# Side-chain swaps in a nanobody against an Alteromonadaceae DNA-binding protein

The target was a DNA-binding protein from Alteromonadaceae, or possibly one domain of it.

Target sequence: MKELTLGEIRKQHRVKQEVVAMALSVTASGVSKLESKRIQDVSLQRAAAYLAAVGGNVKIEVTMPDGATLQVG

Starting nanobody, numbered sequentially rather than by an antibody scheme: QVQLQESGGGLVQAGGSLRLSCAASGRTFTVRTVAWFRQTPGKEREFVAAIKLRDGRTLYADSVKGRLTISRGNAKNTVSLQMNVLKPDDTAVYYCAAGADVRGNFLYYWGQGTQVTVSS

Predicted starting complex, target first:
């Protein structure tokens, strides 16, 4: 699939912006600004908090040259 | 780290009531928001209600307005969800979640969930 924005993920899971605003303790305009960015342009901390508020869980896995897989918090 | 402990779940007949509680504990943290979500098997987790701890502002899902009340508890970092006029459709695992400042970072935490079962 094509890349998804935070806003598209929220809409797919039928979560209103006001829910995210309340959960993250930000304004509705703050949510809209966050949603206007590509996910890679959002800090990991903010993306993880946003996605948790819509019911998701963010994990970062790194595959090292020797094949090892690491989770980075 | 912040740990969340839900309590108060159980079995109740339709029309009945339950009070759920969520208590946050840990080191060096400030809880800013608490929310309740619920999930039935095979369905997505659904928002129920939220409260901002500093000012007490609340938000409710349309499906629960007038029946469920979220409030600050008497104990520090405790939130309650009073559930009245329960319907079989309210059967779900209820999770509390909290947004907290921890060492200068805003982080989001989940509890393990508590089962609420409403029989007809």
């Amino acid at each position: 699939m094509k890349e998804l924005t935070l806003g598209e993920i929220r809409k797919q899971h039928r979560v209103k912006q006001e829910v995210v605003a309340m959960a993250l303790s930000v304004t509705a305009s703050g949510v809209s600004k966050l949603e206007s960015k590509r996910i890679q342009d959002v800090s990991l901390q903010r993306a993880a908090a946003y996605l948790a508020a819509v019911g998701g869980n963010v994990k970062i896995e790194v595959t090292m040259p020797d094949g090892a897989t690491l989770q980075v918090g | 780290q912040v740990q969340l402990q839900e309590s108060g779940g159980g079995l109740v007949q339709a029309g009945g009531s339950l009070r759920l509680s969520c208590a946050a504990s840990g080191r060096t943290f400030t809880v800013r928001t608490v929310a309740w979500f619920r999930q039935t098997p095979g369905k997505e987790r659904e928002f129920v209600a939220a409260i901002k701890l500093r000012d007490g502002r609340t938000l409710y899902a349309d499906s629960v307005k007038g029946r469920l009340t979220i409030s600050r508890g008497n104990a520090k970092n405790t939130v309650s969800l009073q559930m009245n006029v329960l319907k079989p459709d309210d059967t779900a695992v209820y999770y509390c979640a909290a947004g907290a400042d921890v060492r200068g970072n805003f982080l989001y935490y989940w509890g393990q969930g508590t089962q609420v079962t409403v029989s007809s």

All structures and binding changes described here were predicted by computation, not observed in experiments.

## CDR3 and the target's Gln45–Ala53 helix

Y108P underperformed the starting design by a wide margin in silico. In the binder's CDR3, Tyr108 had rested against target Ala23, Ala49 and Ala52, whereas the mutant could not be placed reliably. Proline has little reach and restricts the backbone, so it may have both uncovered these alanines and distorted the loop.

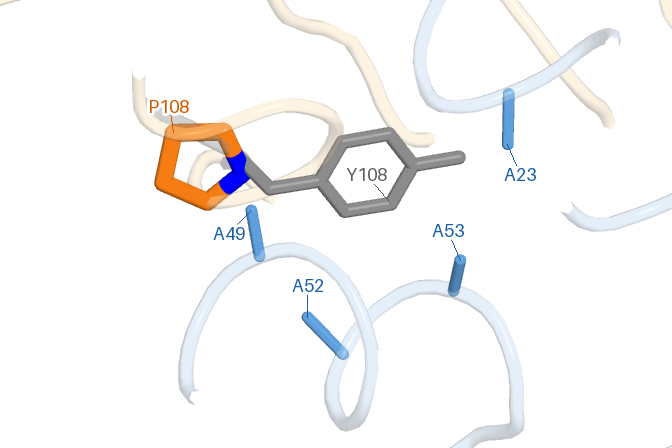
Y108P overlaid on the parent's pose, with the old side chain gray, the new one orange, and target Ala23, Ala49, Ala52 and Ala53 blue. These views use one predicted model apiece and draw its polar contacts as dashes; the discussion ignores those that don't recur across predictions.

F106Y was inferior to the parent by the score. Binder Phe106 had packed against target Leu24 while its backbone hydrogen-bonded to Gln45. The mutant's binding mode was uncertain, but the swap added only a hydroxyl, suggesting that a polar tip suited this hydrophobic spot poorly.

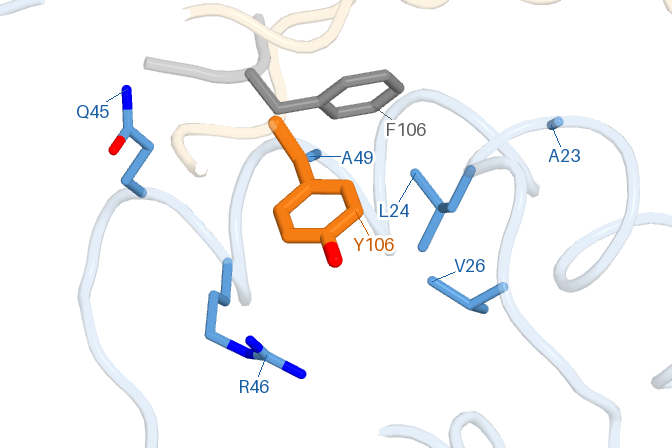
F106Y among target Ala23, Leu24, Val26, Gln45, Arg46 and Ala49.

N105G/L107F/Y108A was expected to reduce affinity sharply. In the parent, Asn105 and Leu107 had touched target Gln45, and Tyr108 had covered the alanine patch. No dependable pose emerged for the mutant. Lost coverage at 108 or a looser loop could have contributed, but the swaps were not separated.

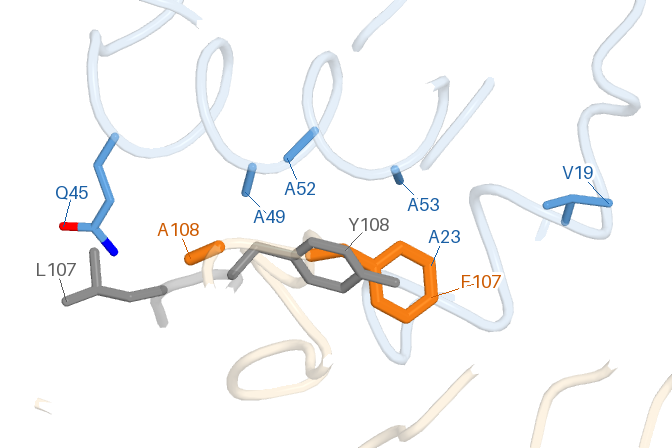
L107F and Y108A laid onto the parent's pose, near target Val19, Ala23, Gln45, Ala49, Ala52 and Ala53.

## The loops facing target Ser25 and Gln45

The double mutant R32D/N105E underperformed in silico. Arg32 in CDR1 had lain against target Ser25, and Asn105 in CDR3 against target Gln45. The swaps reversed one charge and added another, but the modelled complex was too uncertain to show which mattered.

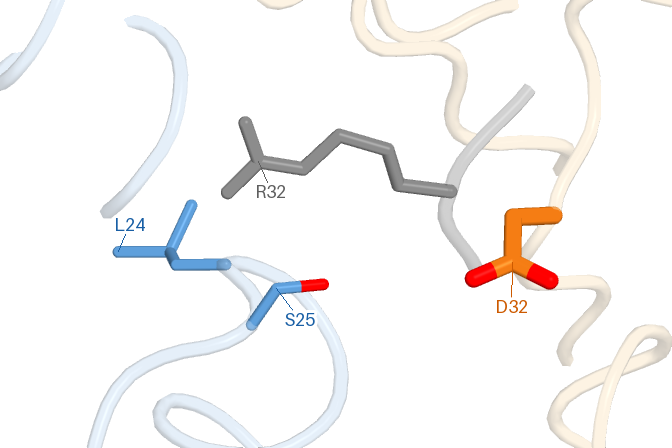
R32D beside target Leu24 and Ser25.

N105T was about level with the parent by the score and was not kept. Threonine leaned on target Gln45 as asparagine had, so either small polar side chain seemed adequate for that contact.

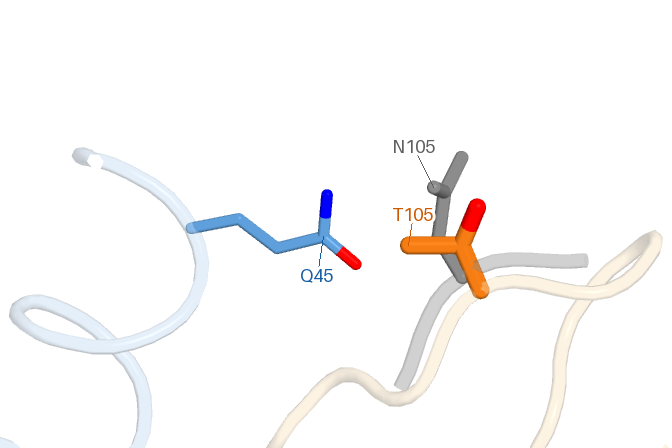
N105T next to target Gln45.

## Along the target's Glu18–Leu24 helix

L59H was expected to reduce affinity. Leu59 in CDR2 had spanned target Glu18, Val19 and Met22 on one helix face, and the histidine's contacts could not be assigned with confidence. Valine and methionine offer a greasy surface, which probably suited leucine better than a polar ring.

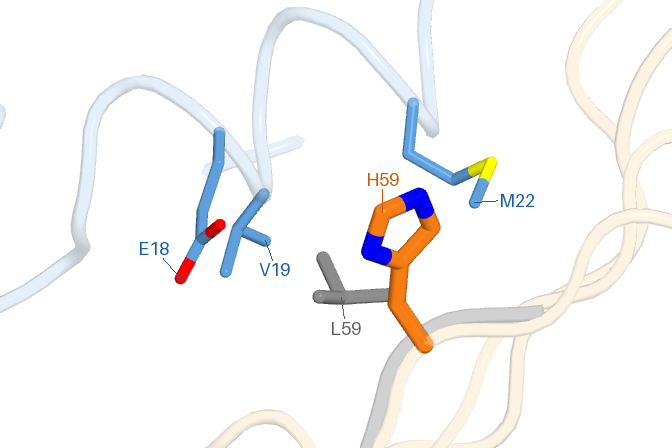
L59H superposed on the parent's pose, with target Glu18, Val19 and Met22.

L59F/Y108F was far inferior by the score. One swap put a bulkier ring where binder Leu59 had fitted the helix, and the other removed the hydroxyl from Tyr108 over the target's alanines. Without a trustworthy pose neither could be blamed alone, though keeping both sites hydrophobic was evidently not enough.

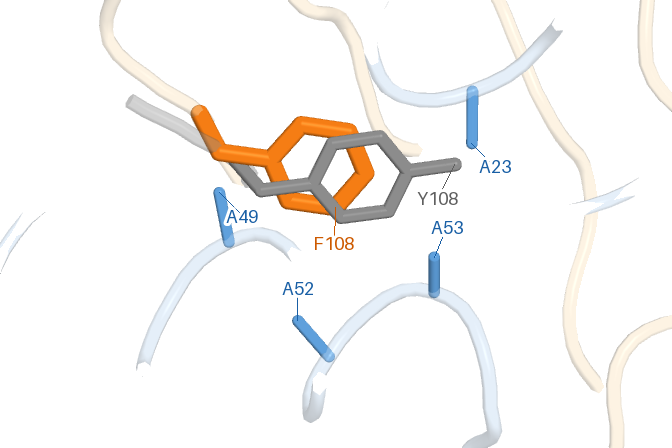
Y108F with target Ala23, Ala49, Ala52 and Ala53.

With T33R/N105L, the design heavily underperformed in silico. Thr33 in CDR1 had hydrogen-bonded to the backbone of target Ala23 and nestled against Ala23 and Ser25, while binder Asn105 had met target Gln45. The mutant found no convincing placement. Arginine may have been too large for position 33, although the second swap could also have contributed.

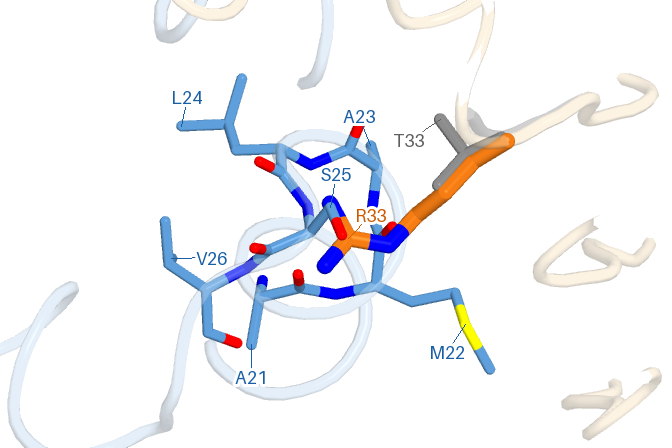
T33R laid onto the parent's pose, along target Ala21 through Val26.

## CDR3 and CDR1 around target Gln45 and Ala23–Ser25

L107H outperformed the starting design in silico and became the parent. Binder Leu107 had touched target Gln45, whereas the histidine held no consistent contact. In the framework, Phe37 gained packing against target Val19, Trp110 gained a hydrogen bond to the backbone of target Ala52, and Asp62 lost its salt bridge to target Lys16. The benefit may have come from a shift in how the binder sat, since the histidine's own contacts did not explain it.

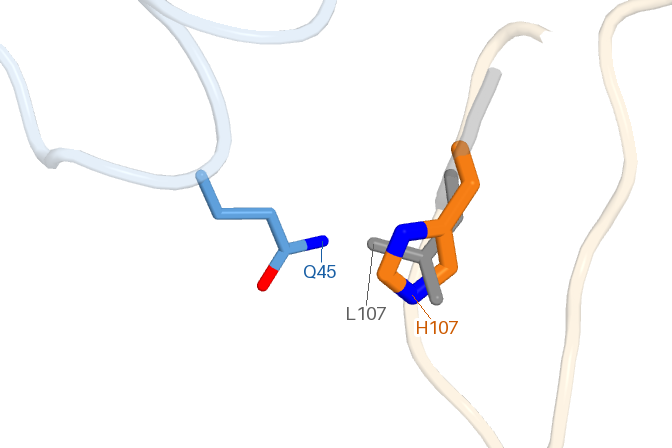
L107H near target Gln45.

T33L/R57K/F106V was expected to reduce affinity greatly. In the parent, Thr33 had bonded to the backbone of target Ala23, Arg57 in CDR2 had grazed target Met22, and Phe106 had packed against target Leu24 and Ala49. The mutant's arrangement was unresolved. Crowding at 33 and loss of the large ring at 106 were both plausible causes.

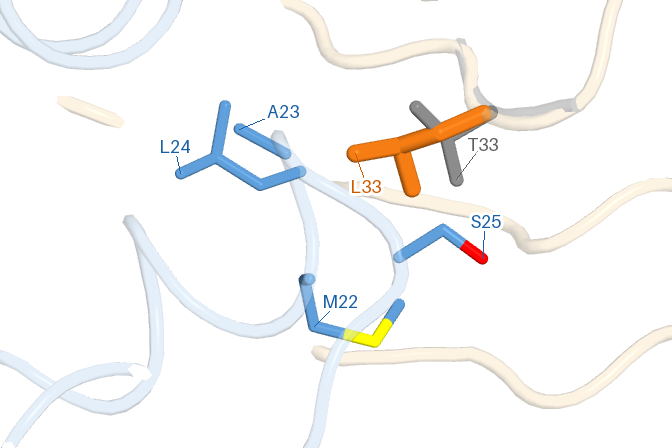
T33L overlaid on the parent's pose, with target Met22, Ala23, Leu24 and Ser25.

T33G/G99A was superior by the score, and both swaps were carried forward alongside L107H. Binder Gly33 gave up threonine's hydrogen bond and only brushed target Ser25. In CDR3, Ala99 packed against target Leu24, where glycine had scarcely reached Ala23.

Nearby, binder Arg32 gained backbone-mediated hydrogen bonds with target Ser25, and binder Ala35 settled onto target Ala23. Binder Phe37, Asn105 and Tyr108 lost their contacts with target Val19, Gln45 and Ala52, respectively. Removing bulk at 33 while adding a methyl at 99 may have let the end of the target helix sit more snugly, but neither swap was tested alone.

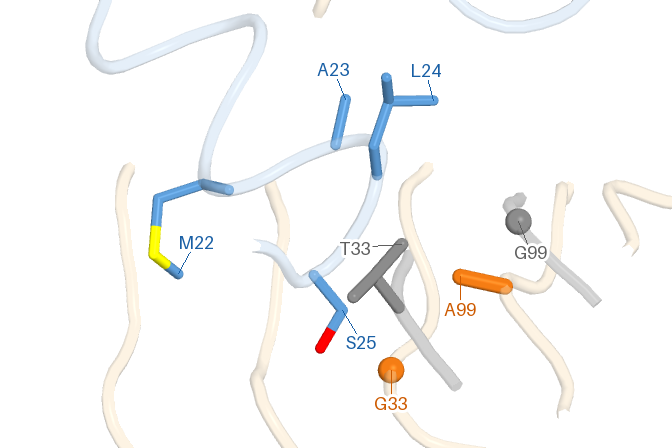
T33G and G99A around target Met22, Ala23, Leu24 and Ser25.

Y108R underperformed this new parent severely in silico. Binder Tyr108 had packed against target Ala23, Leu24 and Ala49 and hydrogen-bonded to the Ala23 backbone. The arginine could not be located reliably, and its charge was probably a poor match for this nonpolar patch.

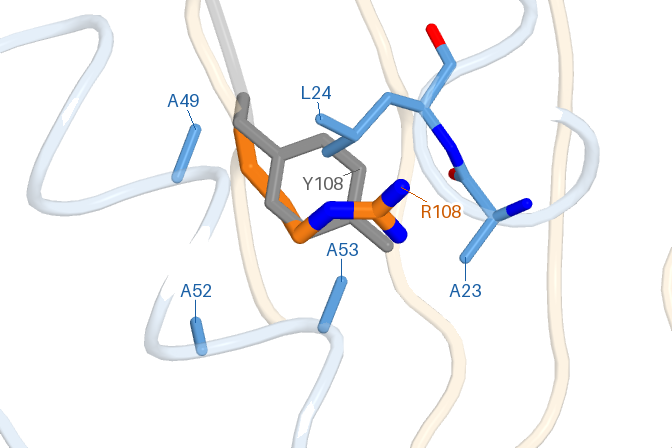
Y108R superposed on the parent's pose, with target Ala23, Leu24, Ala49, Ala52 and Ala53.

The reversion H107L was inferior by the score, so histidine stayed. In this parent His107 did touch target Gln45, and leucine did likewise, while framework Arg45 gained a contact with target Gly55. The contacts did not account for the decline, but histidine had now been preferred in two backgrounds.

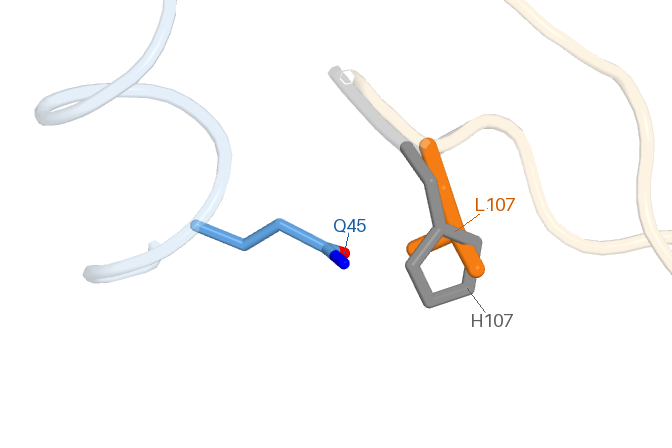
H107L near target Gln45.

## CDR3 between target Leu24 and Arg46

V102P/N105D/Y108L was expected to enhance affinity, and the mutant became the parent. Binder Asn105 had lacked a stable partner, whereas Asp105 lay against target Arg46 and formed a salt bridge with it. Leu108 kept tyrosine's contact with target Leu24 but lost those with Ala23 and Ala49, including the hydrogen bond. Neither valine nor proline at 102 engaged the target steadily.

Elsewhere, binder Arg32 gained a hydrogen bond to the backbone of target Leu24, binder Phe37 and Phe106 reached target Ala23 and Val26, respectively, and binder Lys52 left target Ser25. The new charge pair was an appealing explanation, but a loop stiffened by proline or a more compact hydrophobic residue at 108 could also have helped.

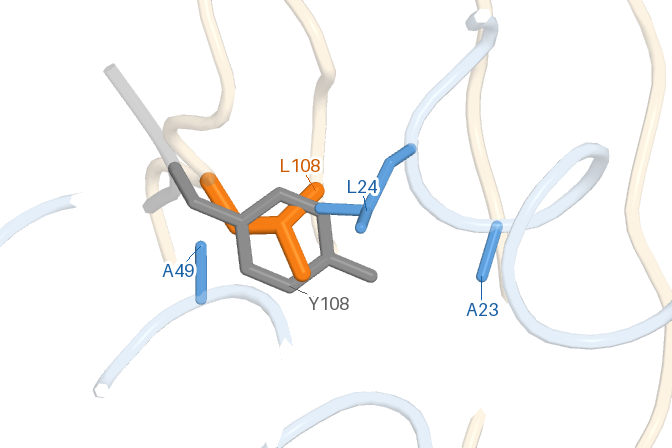
Y108L with target Ala23, Leu24 and Ala49.

A99G/F106I/H107L underperformed in silico and was set aside. In the parent, Phe106 had sat among target Leu24, Val26, Gly30, Val31, Leu34 and Arg46, with a backbone hydrogen bond to Gln45. Isoleucine retained only Leu24 and Val26. Binder Gly99 merely skimmed the surface where alanine had packed against target Leu24, and position 107 still touched target Gln45.

Binder Gly104 gained a backbone hydrogen bond to target Arg46, and Leu108 reached target Ala49 and Ala53. However, binder Arg32 lost its bonds to the backbone of target Leu24 and Ser25, and binder Arg57 left target Met22. An underfilled pocket at 106 may have mattered, although H107L had already been unfavorable alone.

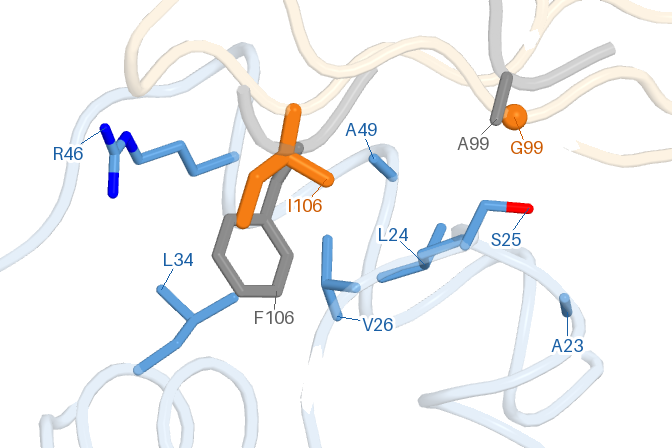
F106I and A99G with target Ala23, Leu24, Ser25, Val26, Leu34, Arg46 and Ala49.

## CDR2 at target Val19 and Met22

L59K was far inferior to the parent by the score. Binder Leu59 had still covered target Glu18, Val19 and Met22, and the mutant gave no credible pose. Lysine might have paired with Glu18, but the result, like that for histidine, suggested that nonpolar packing mattered more here.

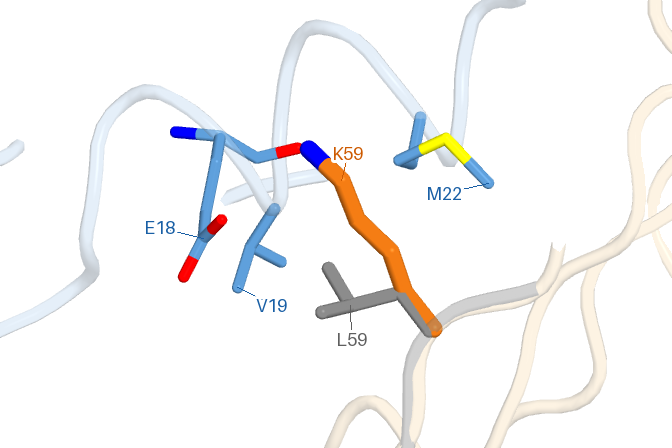
L59K laid onto the parent's pose, with target Glu18, Val19 and Met22.

## The whole interface

The best design overall carried T33G/G99A/V102P/N105D/L107H/Y108L. It far outperformed the starting design in silico, and its interface was predicted with moderate confidence.

Final sequence: QVQLQESGGGLVQAGGSLRLSCAASGRTFTVRGVAWFRQTPGKEREFVAAIKLRDGRTLYADSVKGRLTISRGNAKNTVSLQMNVLKPDDTAVYYCAAAADPRGDFHLYWGQGTQVTVSS

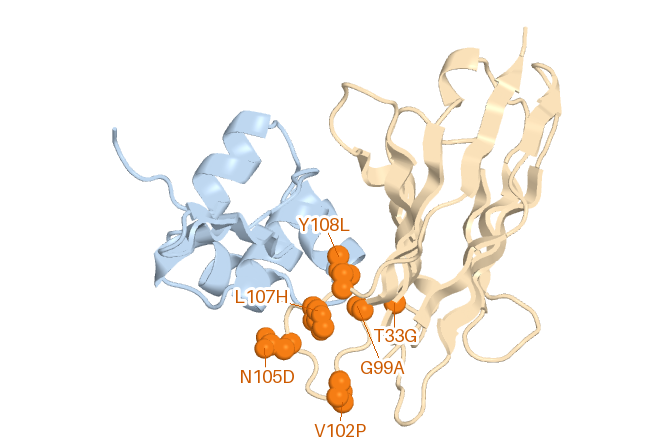
The final complex, with the target pale blue, the binder pale orange and the side chains that differ from the start as orange spheres.

The predictions favored a binder that closely covered the target's nonpolar helix faces. Binder Phe106 supplied a large, nonpolar ring for the pocket around target Leu24, Val26, Val31 and Leu34, and binder Leu59 supplied an aliphatic side chain for target Val19 and Met22. Position 108 accommodated tyrosine or, alongside other swaps, leucine. The unchanged framework residues Phe37, Phe47 and Trp110 extended this hydrophobic cover.

Near target Ala23 to Ser25, the favored pairing was small: Gly33 with Ala99, while binder Arg32 hydrogen-bonded to the target backbone. At the polar edge, the predictions preferred histidine to leucine at 107, and the best design set an acidic Asp105 opposite target Arg46. Of the retained swaps, only L107H was tested alone.

The predictions argued against polar or positively charged residues at 59, a hydroxyl on the ring at 106, and proline or arginine at 108. Less directly, because the evidence came from combined swaps, they also disfavored bulky side chains at 33 and smaller branched ones at 106.